Designing a minibinder against maleate isomerase

The target is maleate isomerase from Amycolatopsis, or possibly one domain of it: MNMTYPLPDFAPEPKARIGFLLLDTDHGSDREILSLVPADVAASLVRVRNYEGRDLRACKDEIVDAARLVYPDARVDAVGYACTSGSFGELGRLLGGRGPVVTTRDAVVAALAELSVSRIALLTPYTEQLNSVIEADIGAQGIEVRSSCALAIDSNDLIARLSQRTILDIAGRMLAEDAVQAILIGCNALRVASSIRYLEETYGKPVITSNQALVWRLLQISGYSSGNRDGGALLGA

The starting minibinder is: MSLDERSREMFKAALGLSQEDFEEFVRKLLDAVEKGKKSFKFKDIEVELFPNADDRNIFLASAPRGGKTKFVLFRVKRKGD

Co-folded model of the target and the binder:
Amino acid sequence: MNMTYPLPDFAPEPKARIGFLLLDTDHGSDREILSLVPADVAASLVRVRNYEGRDLRACKDEIVDAARLVYPDARVDAVGYACTSGSFGELGRLLGGRGPVVTTRDAVVAALAELSVSRIALLTPYTEQLNSVIEADIGAQGIEVRSSCALAIDSNDLIARLSQRTILDIAGRMLAEDAVQAILIGCNALRVASSIRYLEETYGKPVITSNQALVWRLLQISGYSSGNRDGGALLGA
Amino acid sequence: MSLDERSREMFKAALGLSQEDFEEFVRKLLDAVEKGKKSFKFKDIEVELFPNADDRNIFLASAPRGGKTKFVLFRVKRKGD
């Protein structure tokens, strides 16, 4: 008899194994993502170099290679690129569609379709120029951005430290507009996961965040069907 | 009192204000702040004091642009702060 483990005393196998590729410059996504992942799902976080100012084909190769670090000894159900700004540009086009990594952009587009919304507010910490790119991409999917706010925070540290109160007050003001059916709060580094349920309950409208959409999409691809009611309508039962 | 450099570029990018209109806007804003007003209008821009517990120098501007409402959050700083 050649048994080296106590049996049958193992914890149950996780319902899914998923991975997240985060920018090395990201100060907030790790805690946000893990707060949204169900307890019976295995999640791995891997860092990749920031794409800004670099050769994007090299960045794509690094991201694809980094996906191999997610549970390399097991079956992995899905891997996501947790970068909103990178995924709404040329790098996202290089990664997206039928590639091995789900981009935040593709997850957001899928989430908007799942919720059947057509008129949204857009709140990001980005420049107006980047917001306009996001608005145009979403508009090409038949979804109008009816209001937008670009906070133009140029520090990764400050983005992750933007107060929850500020986010709630801006998002609430935008959700109060009759023409707005839902809000997209973009950027994976914003601390917004704990605000989703409050905003939805207060304003009666769906809230989509970059990390929420990405977690939702990876779970959907994995065949995971348990709801997380604290993660809002998108993640709920 | 003054707007920070970032706020100036945000207004230009989001709301399309010319330099001359921006300078007039700043004068009206500083007057409103000195008088303790919670809101005012400048052309098609509505400005309101942003609710927060600690700071009465943060404002939210909004205006219709290209069939949507653009929001700009900005801070007014005192000289020597």

Every structure and outcome here is a computed prediction, plausible perhaps, but never measured.

1. Problem: The first candidate makes the replacements R6Q+R27E+K41R in the starting design, our first parent. The binder's Arg6, in helix 1, grazes the target's Ala152 and Asp154, while its Arg27 and Lys41 have no steady contact. What happens when all three change? Solution: The candidate comes out far behind in the prediction and is dropped. It cannot be placed reliably on the target. The sparse original contacts do not explain this, and no single replacement can be blamed.

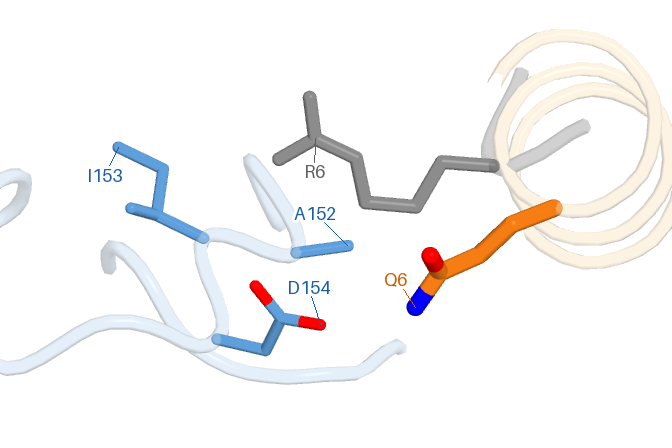
R6Q laid onto the parent's pose, with the old side chain gray, the new one orange, and target residues Ala152, Ile153 and Asp154 blue. Dashes in these pictures mark polar contacts in a single prediction; the text follows the consensus of the predictions, so the two can differ.

2. Problem: The binder's Phe71, on strand 4, rests against the target's Ser147, Cys149, Arg173, Met174 and Glu177, and pairs its backbone with Ser148. What does F71Q do? Solution: It comes out far behind the parent in the prediction, so Phe71 stays. No convincing complex forms, probably because a flexible, polar glutamine cannot cover this patch as an aromatic ring does.

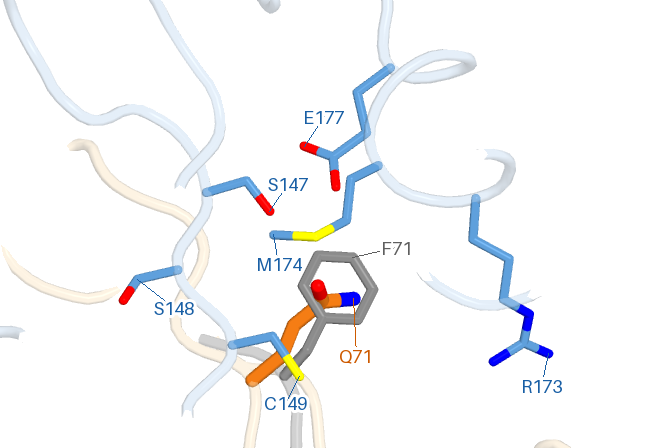
F71Q among target residues Ser147, Ser148, Cys149, Arg173, Met174 and Glu177.

3. Problem: F71W replaces the same ring, which lies between the target's strand at Ser147 to Cys149 and its helix at Arg173 and Met174. How does tryptophan fare? Solution: This candidate comes out ahead in the prediction and becomes the parent. Trp71 keeps the backbone pairing and the contacts with Cys149, Arg173 and Met174, and adds hydrogen bonds to the target's Ser147 and Glu177. The backbone of binder Gly67 also gains a hydrogen bond to target Arg146. Tryptophan likely suits this partly polar site because it combines a broad ring with a hydrogen bond donor.

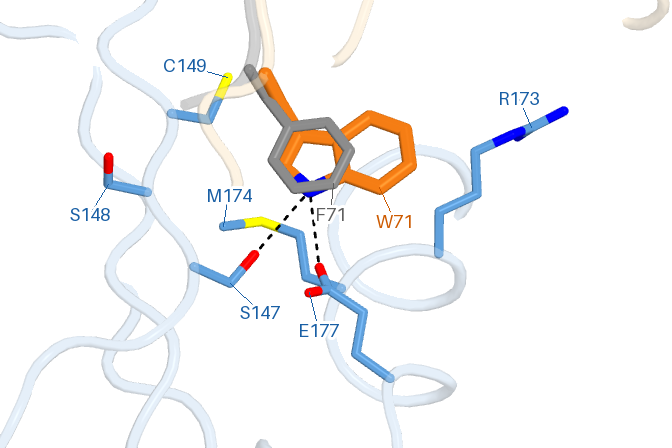
F71W with target residues Ser147, Ser148, Cys149, Arg173, Met174 and Glu177.

4. Problem: On strand 3, the binder's Leu60 leans on the target's Arg173. What follows from L60K? Solution: In the prediction it comes out far behind, and Leu60 is kept. The binder has no dependable placement, plausibly because lysine puts a positive charge beside the positive arginine, where leucine offers a nonpolar surface.

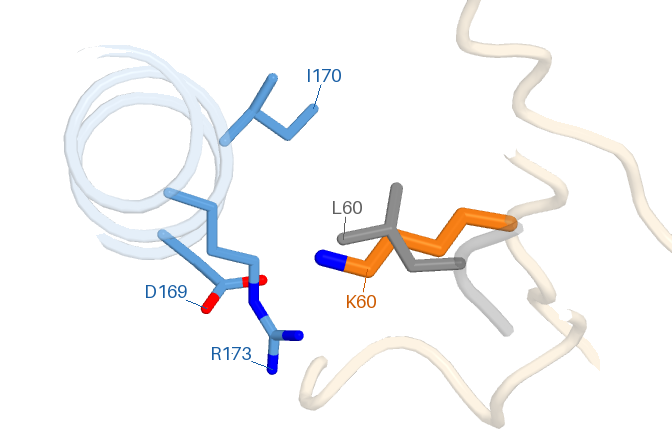
L60K near target residues Asp169, Ile170 and Arg173.

5. Problem: The binder's Met10, in helix 1, touches the target's Leu151 and Ala152, while its Glu24, in helix 2, has no lasting contact. How does M10L+E24R compare? Solution: The pair comes out ahead in the prediction, and both are carried forward. Leu10 reaches the target's Ala150 as well as Leu151 and Ala152, and binder Arg6 settles against Ala152, though binder Lys70 loses its packing against target Glu128. Arg24 stays off the interface. Leucine may fit this nonpolar stretch well, but the two replacements are not separated here.

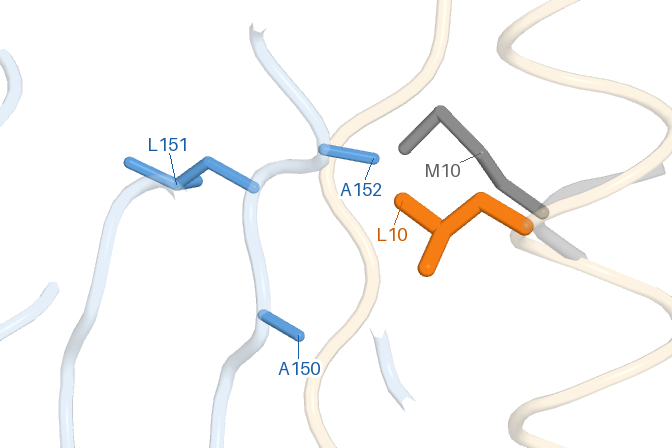
M10L beside target residues Ala150, Leu151 and Ala152.

6. Problem: The binder's Thr69, on strand 4, pairs its backbone with the target's Arg146 and Ser148, touches Ser147 and Glu177, and hydrogen bonds to Glu177. What does T69W bring? Solution: It comes out far behind in the prediction and is discarded. No trustworthy pose emerges, which suggests that so large a ring does not fit where the two strands meet.

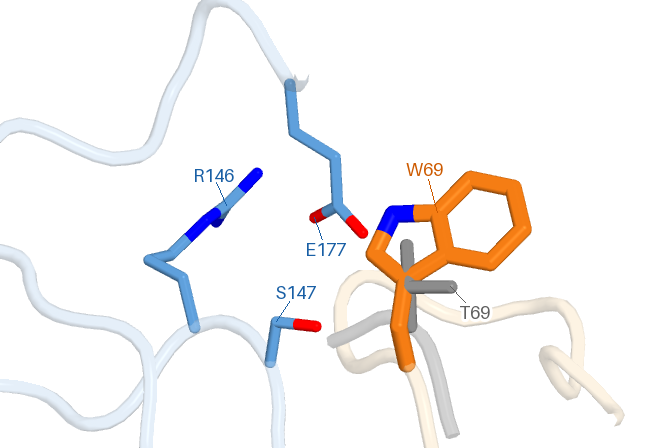
T69W with target residues Arg146, Ser147 and Glu177.

7. Problem: In the current parent, the binder's Arg6 lies against the target's Ala152 and Asp154 and forms a salt bridge with the latter. What is the effect of R6M? Solution: The candidate comes out behind in the prediction, so Arg6 remains. Met6 only brushes Asp154, and binder Asn52 loses its hydrogen bond and packing with target Asp169. A likely reason is that methionine cannot replace arginine's polar interactions.

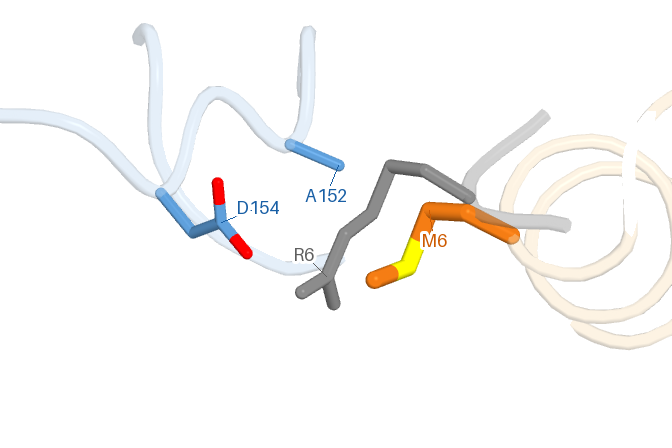
R6M near target residues Ala152 and Asp154.

8. Problem: The binder's Ala13, in helix 1, just reaches the target's Glu128. What does adding a hydroxyl through A13S do? Solution: The candidate comes out about level in the prediction, and the parent stands. Ser13 touches Glu128 just as lightly, while binder Asn52 stops resting against target Asp169. The hydroxyl apparently finds no useful partner.

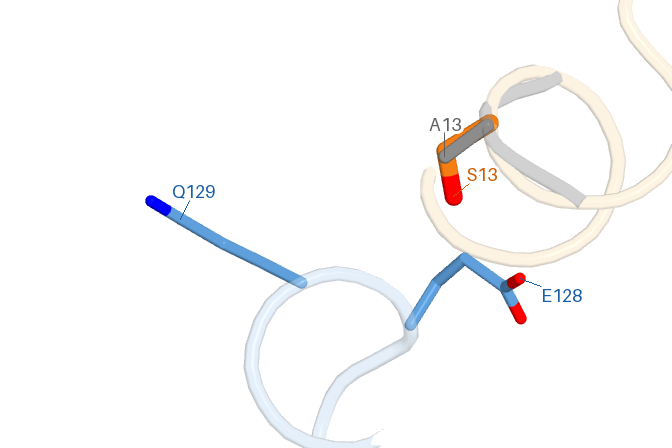
A13S beside target residues Glu128 and Gln129.

9. Problem: Lys70, on the binder's strand 4, forms a salt bridge with the target's Glu128. How does K70H fare? Solution: Histidine comes out behind in the prediction and is not kept. It merely skims the target's Glu128 and Ser148. The binder's Arg6 and Leu10 also ease off target Ala152, and its Asn52 off target Arg165. Shorter and mostly uncharged, histidine probably cannot sustain the charge pairing.

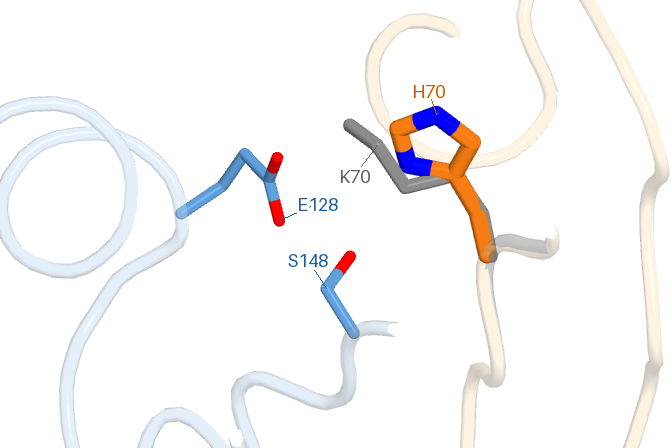
K70H with target residues Glu128 and Ser148.

10. Problem: T69S removes a methyl group from the binder's Thr69, which runs alongside the target's Arg146 to Ser148 and both touches and hydrogen bonds to Glu177. What is the result? Solution: The candidate comes out far behind in the prediction, leaving Thr69 in place. Ser69 keeps the hydrogen bonds and the Ser147 contact but no longer nestles against Glu177. Binder Asn52 lets go of the target's Arg165 and Asp169, although binder Lys70 gains packing against target Glu128. Threonine's branched shape may both fill the space and steady the strand. Taken with T69W, this suggests a closely fitted position.

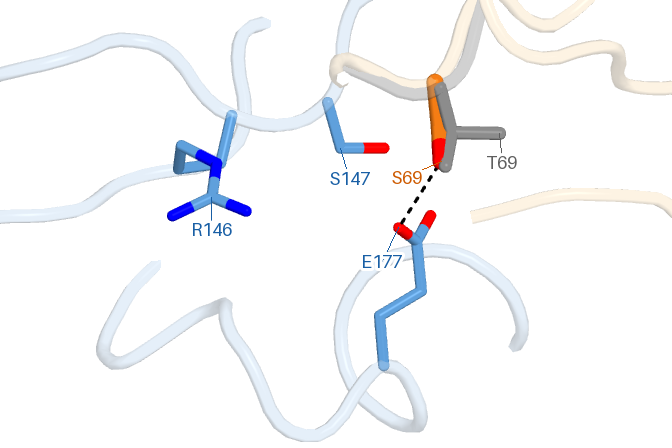
T69S beside target residues Arg146, Ser147 and Glu177.

11. Problem: The binder's Trp71 hydrogen bonds to the target's Ser147 and Glu177 and lies against Cys149, Arg173 and Met174. What happens when W71F restores the original ring? Solution: The reversal comes out behind in the prediction, so Trp71 stays. Phe71 covers the same patch and keeps the backbone pairing with target Ser148, but the side-chain hydrogen bonds disappear. Among other shifts, binder Lys70 gains a salt bridge to target Glu135, and binder Asn52 loses target Asp169. This supports the idea that tryptophan's ring NH matters.

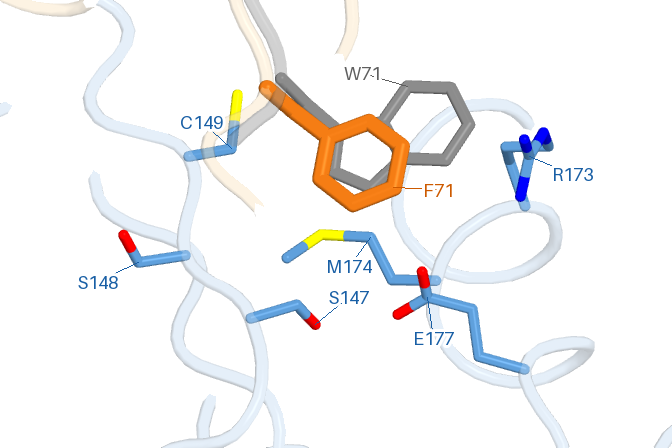
W71F among target residues Ser147, Ser148, Cys149, Arg173, Met174 and Glu177.

12. Problem: L60I changes the branching of the binder's Leu60, which sits against the target's Arg173. Does shape matter here? Solution: The two come out roughly even in the prediction, and the parent keeps leucine. Ile60 makes the same contact, while binder Arg6 draws away from target Ala152. Given L60K, nonpolar character seems more important than exact shape.

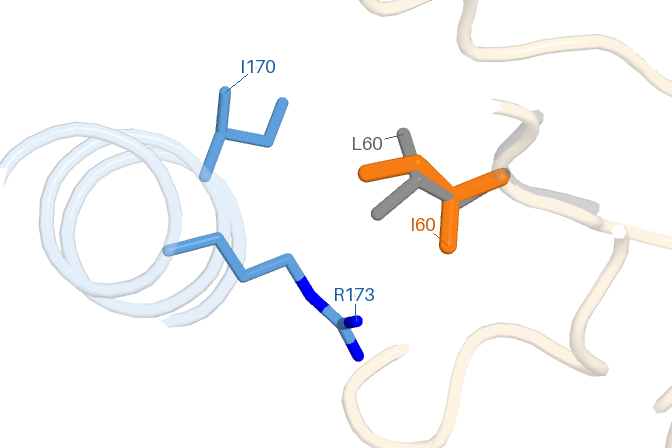
L60I near target residues Ile170 and Arg173.

13. Problem: The binder's Glu48, on strand 2, forms a salt bridge with the target's Arg173. What does shortening it with E48D do? Solution: It comes out ahead in the prediction, giving a new parent. Asp48 has no steady contact with the target. The binder's Phe50 shifts from the target's Thr166 and Asp169 onto Arg173, binder Asp54 gains a salt bridge with target Arg165, and binder Arg6 trades its contact with target Ala152 for a hydrogen bond to the backbone of Leu151. This rearrangement may outweigh the lost salt bridge.

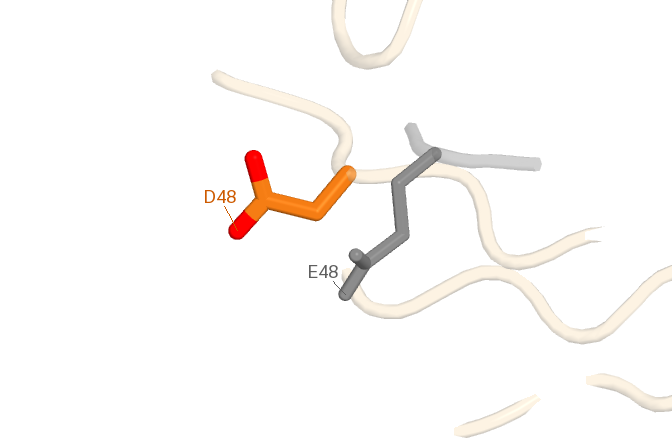
E48D with the old binder laid onto the new pose, and no target residue close enough to draw.

14. Problem: The binder's Arg6 hydrogen bonds to the backbone of target Leu151, its Phe50 rests on target Arg173, and its Leu73, on strand 4, touches Leu151. How does R6H+F50W+L73R compare? Solution: In the prediction it comes out about level, and none of the three is adopted. His6 keeps the hydrogen bond and adds contact with target Ala152, Trp50 stays on Arg173, and Arg73 lies against the target's Thr166 and Ile170 instead of Leu151. Each replacement may be tolerated, or gains and losses may cancel.

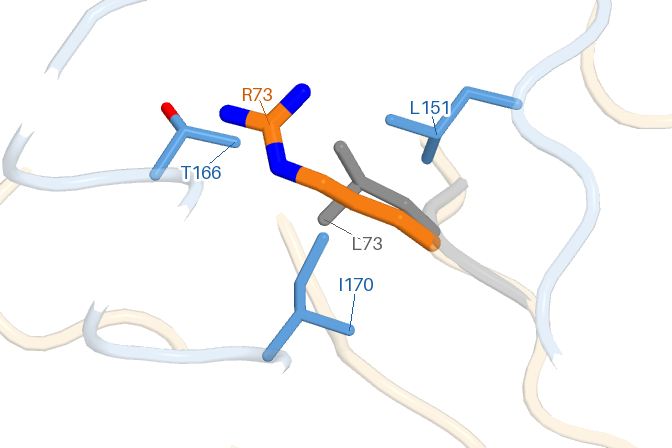
L73R with target residues Leu151, Thr166 and Ile170.

15. Problem: Asp54, in a binder loop, touches the target's Arg165 and forms a salt bridge with it. What comes of D54F? Solution: The candidate comes out far behind in the prediction and is set aside. Its position on the target is uncertain. Removing the negative charge and putting a bulky, oily ring in the loop could both contribute.

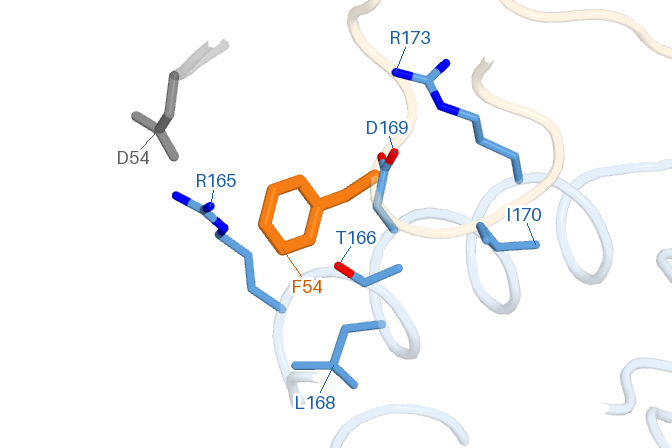
D54F laid onto the parent's pose, near target residues including Arg165, Thr166 and Asp169.

16. Problem: The binder's Arg6 hydrogen bonds to the backbone of target Leu151, while its Ala53, in a loop, and Pro64, on strand 3, have no steady contact. What does R6H+A53S+P64L do? Solution: The trio comes out ahead in the prediction and becomes the parent. His6 rests against target Ala152 without that hydrogen bond, and Ser53 and Leu64 stay off the interface. Binder Lys70 gains packing against target Glu128, while binder Lys68 loses packing against target Glu135. These modest shifts do not clearly explain the gain, and no one replacement earns the credit.

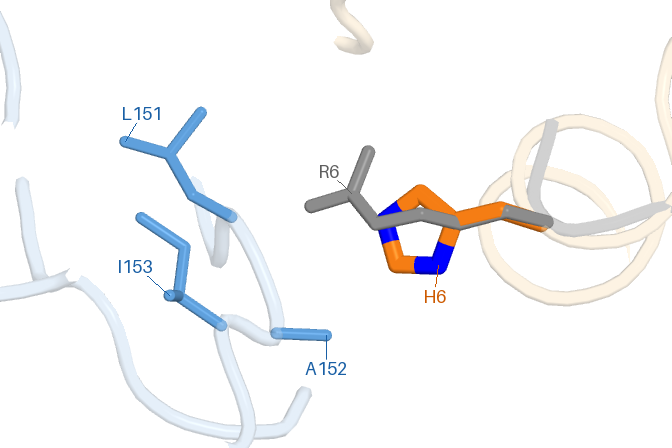
R6H beside target residues Leu151, Ala152 and Ile153.

17. Problem: The binder's Leu10 now only brushes the target's Ala150, Leu151 and Ala152. What happens when L10M brings methionine back? Solution: It comes out about even with the parent in the prediction, so Leu10 is retained. Met10 sits against Leu151 and Ala152, suggesting that either nonpolar side chain serves in this setting.

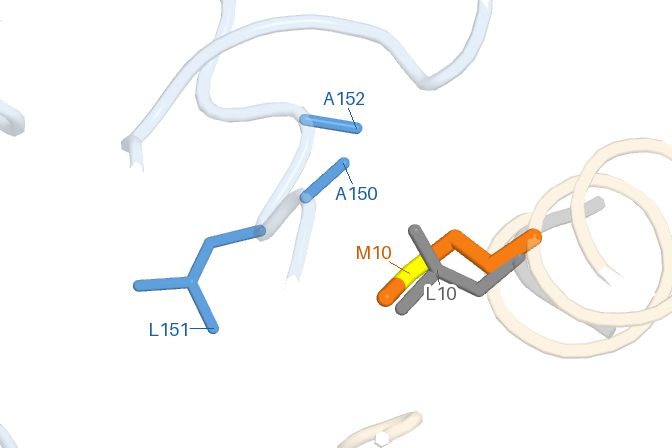
L10M with target residues Ala150, Leu151 and Ala152.

The best design overall is candidate 16, which carries R6H+M10L+E24R+E48D+A53S+P64L+F71W. It comes out far ahead of the starting design in the prediction, with a confidently modelled interface.

Its sequence is: MSLDEHSRELFKAALGLSQEDFERFVRKLLDAVEKGKKSFKFKDIEVDLFPNSDDRNIFLASALRGGKTKWVLFRVKRKGD

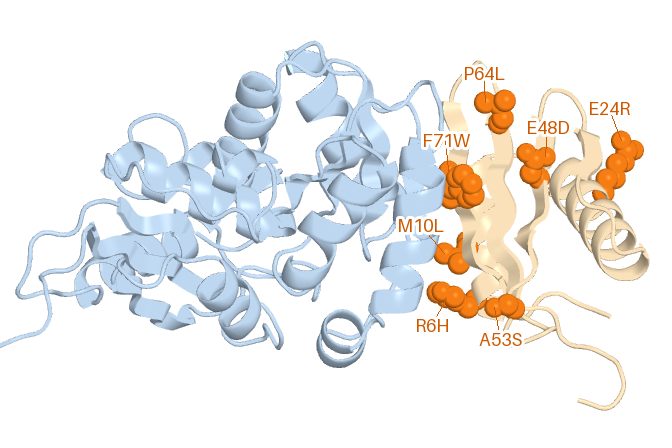
The whole final complex, with the target pale blue, the binder pale orange, and side chains that differ from the start as orange spheres.

What does this target want from a binder? The predictions favor a strand whose backbone pairs with the target's Arg146 and Ser148, anchored by binder positions 69 and 71. Position 69 does best with threonine, and both smaller serine and larger tryptophan fall far behind. Position 71 favors an aromatic ring over glutamine, and especially tryptophan, which also hydrogen bonds to the target's Ser147 and Glu177.

Around that strand, the predictions favor complementary charges: binder Lys70 with target Glu128, and binder Asp54 with target Arg165. Binder Lys68 likewise pairs with target Glu135, though it is never varied. Against the target's Ile170 and Arg173, the favored design places a nonpolar residue at position 60 and an aromatic one at 50, and does without a salt bridge from 48. Helix 1 appears more forgiving, accepting leucine or methionine at 10 and alanine or serine at 13, with arginine or histidine at 6 in the better designs. The predictions argue against lysine at 60, methionine at 6, and trading the charges at 70 and 54 for histidine and phenylalanine, respectively.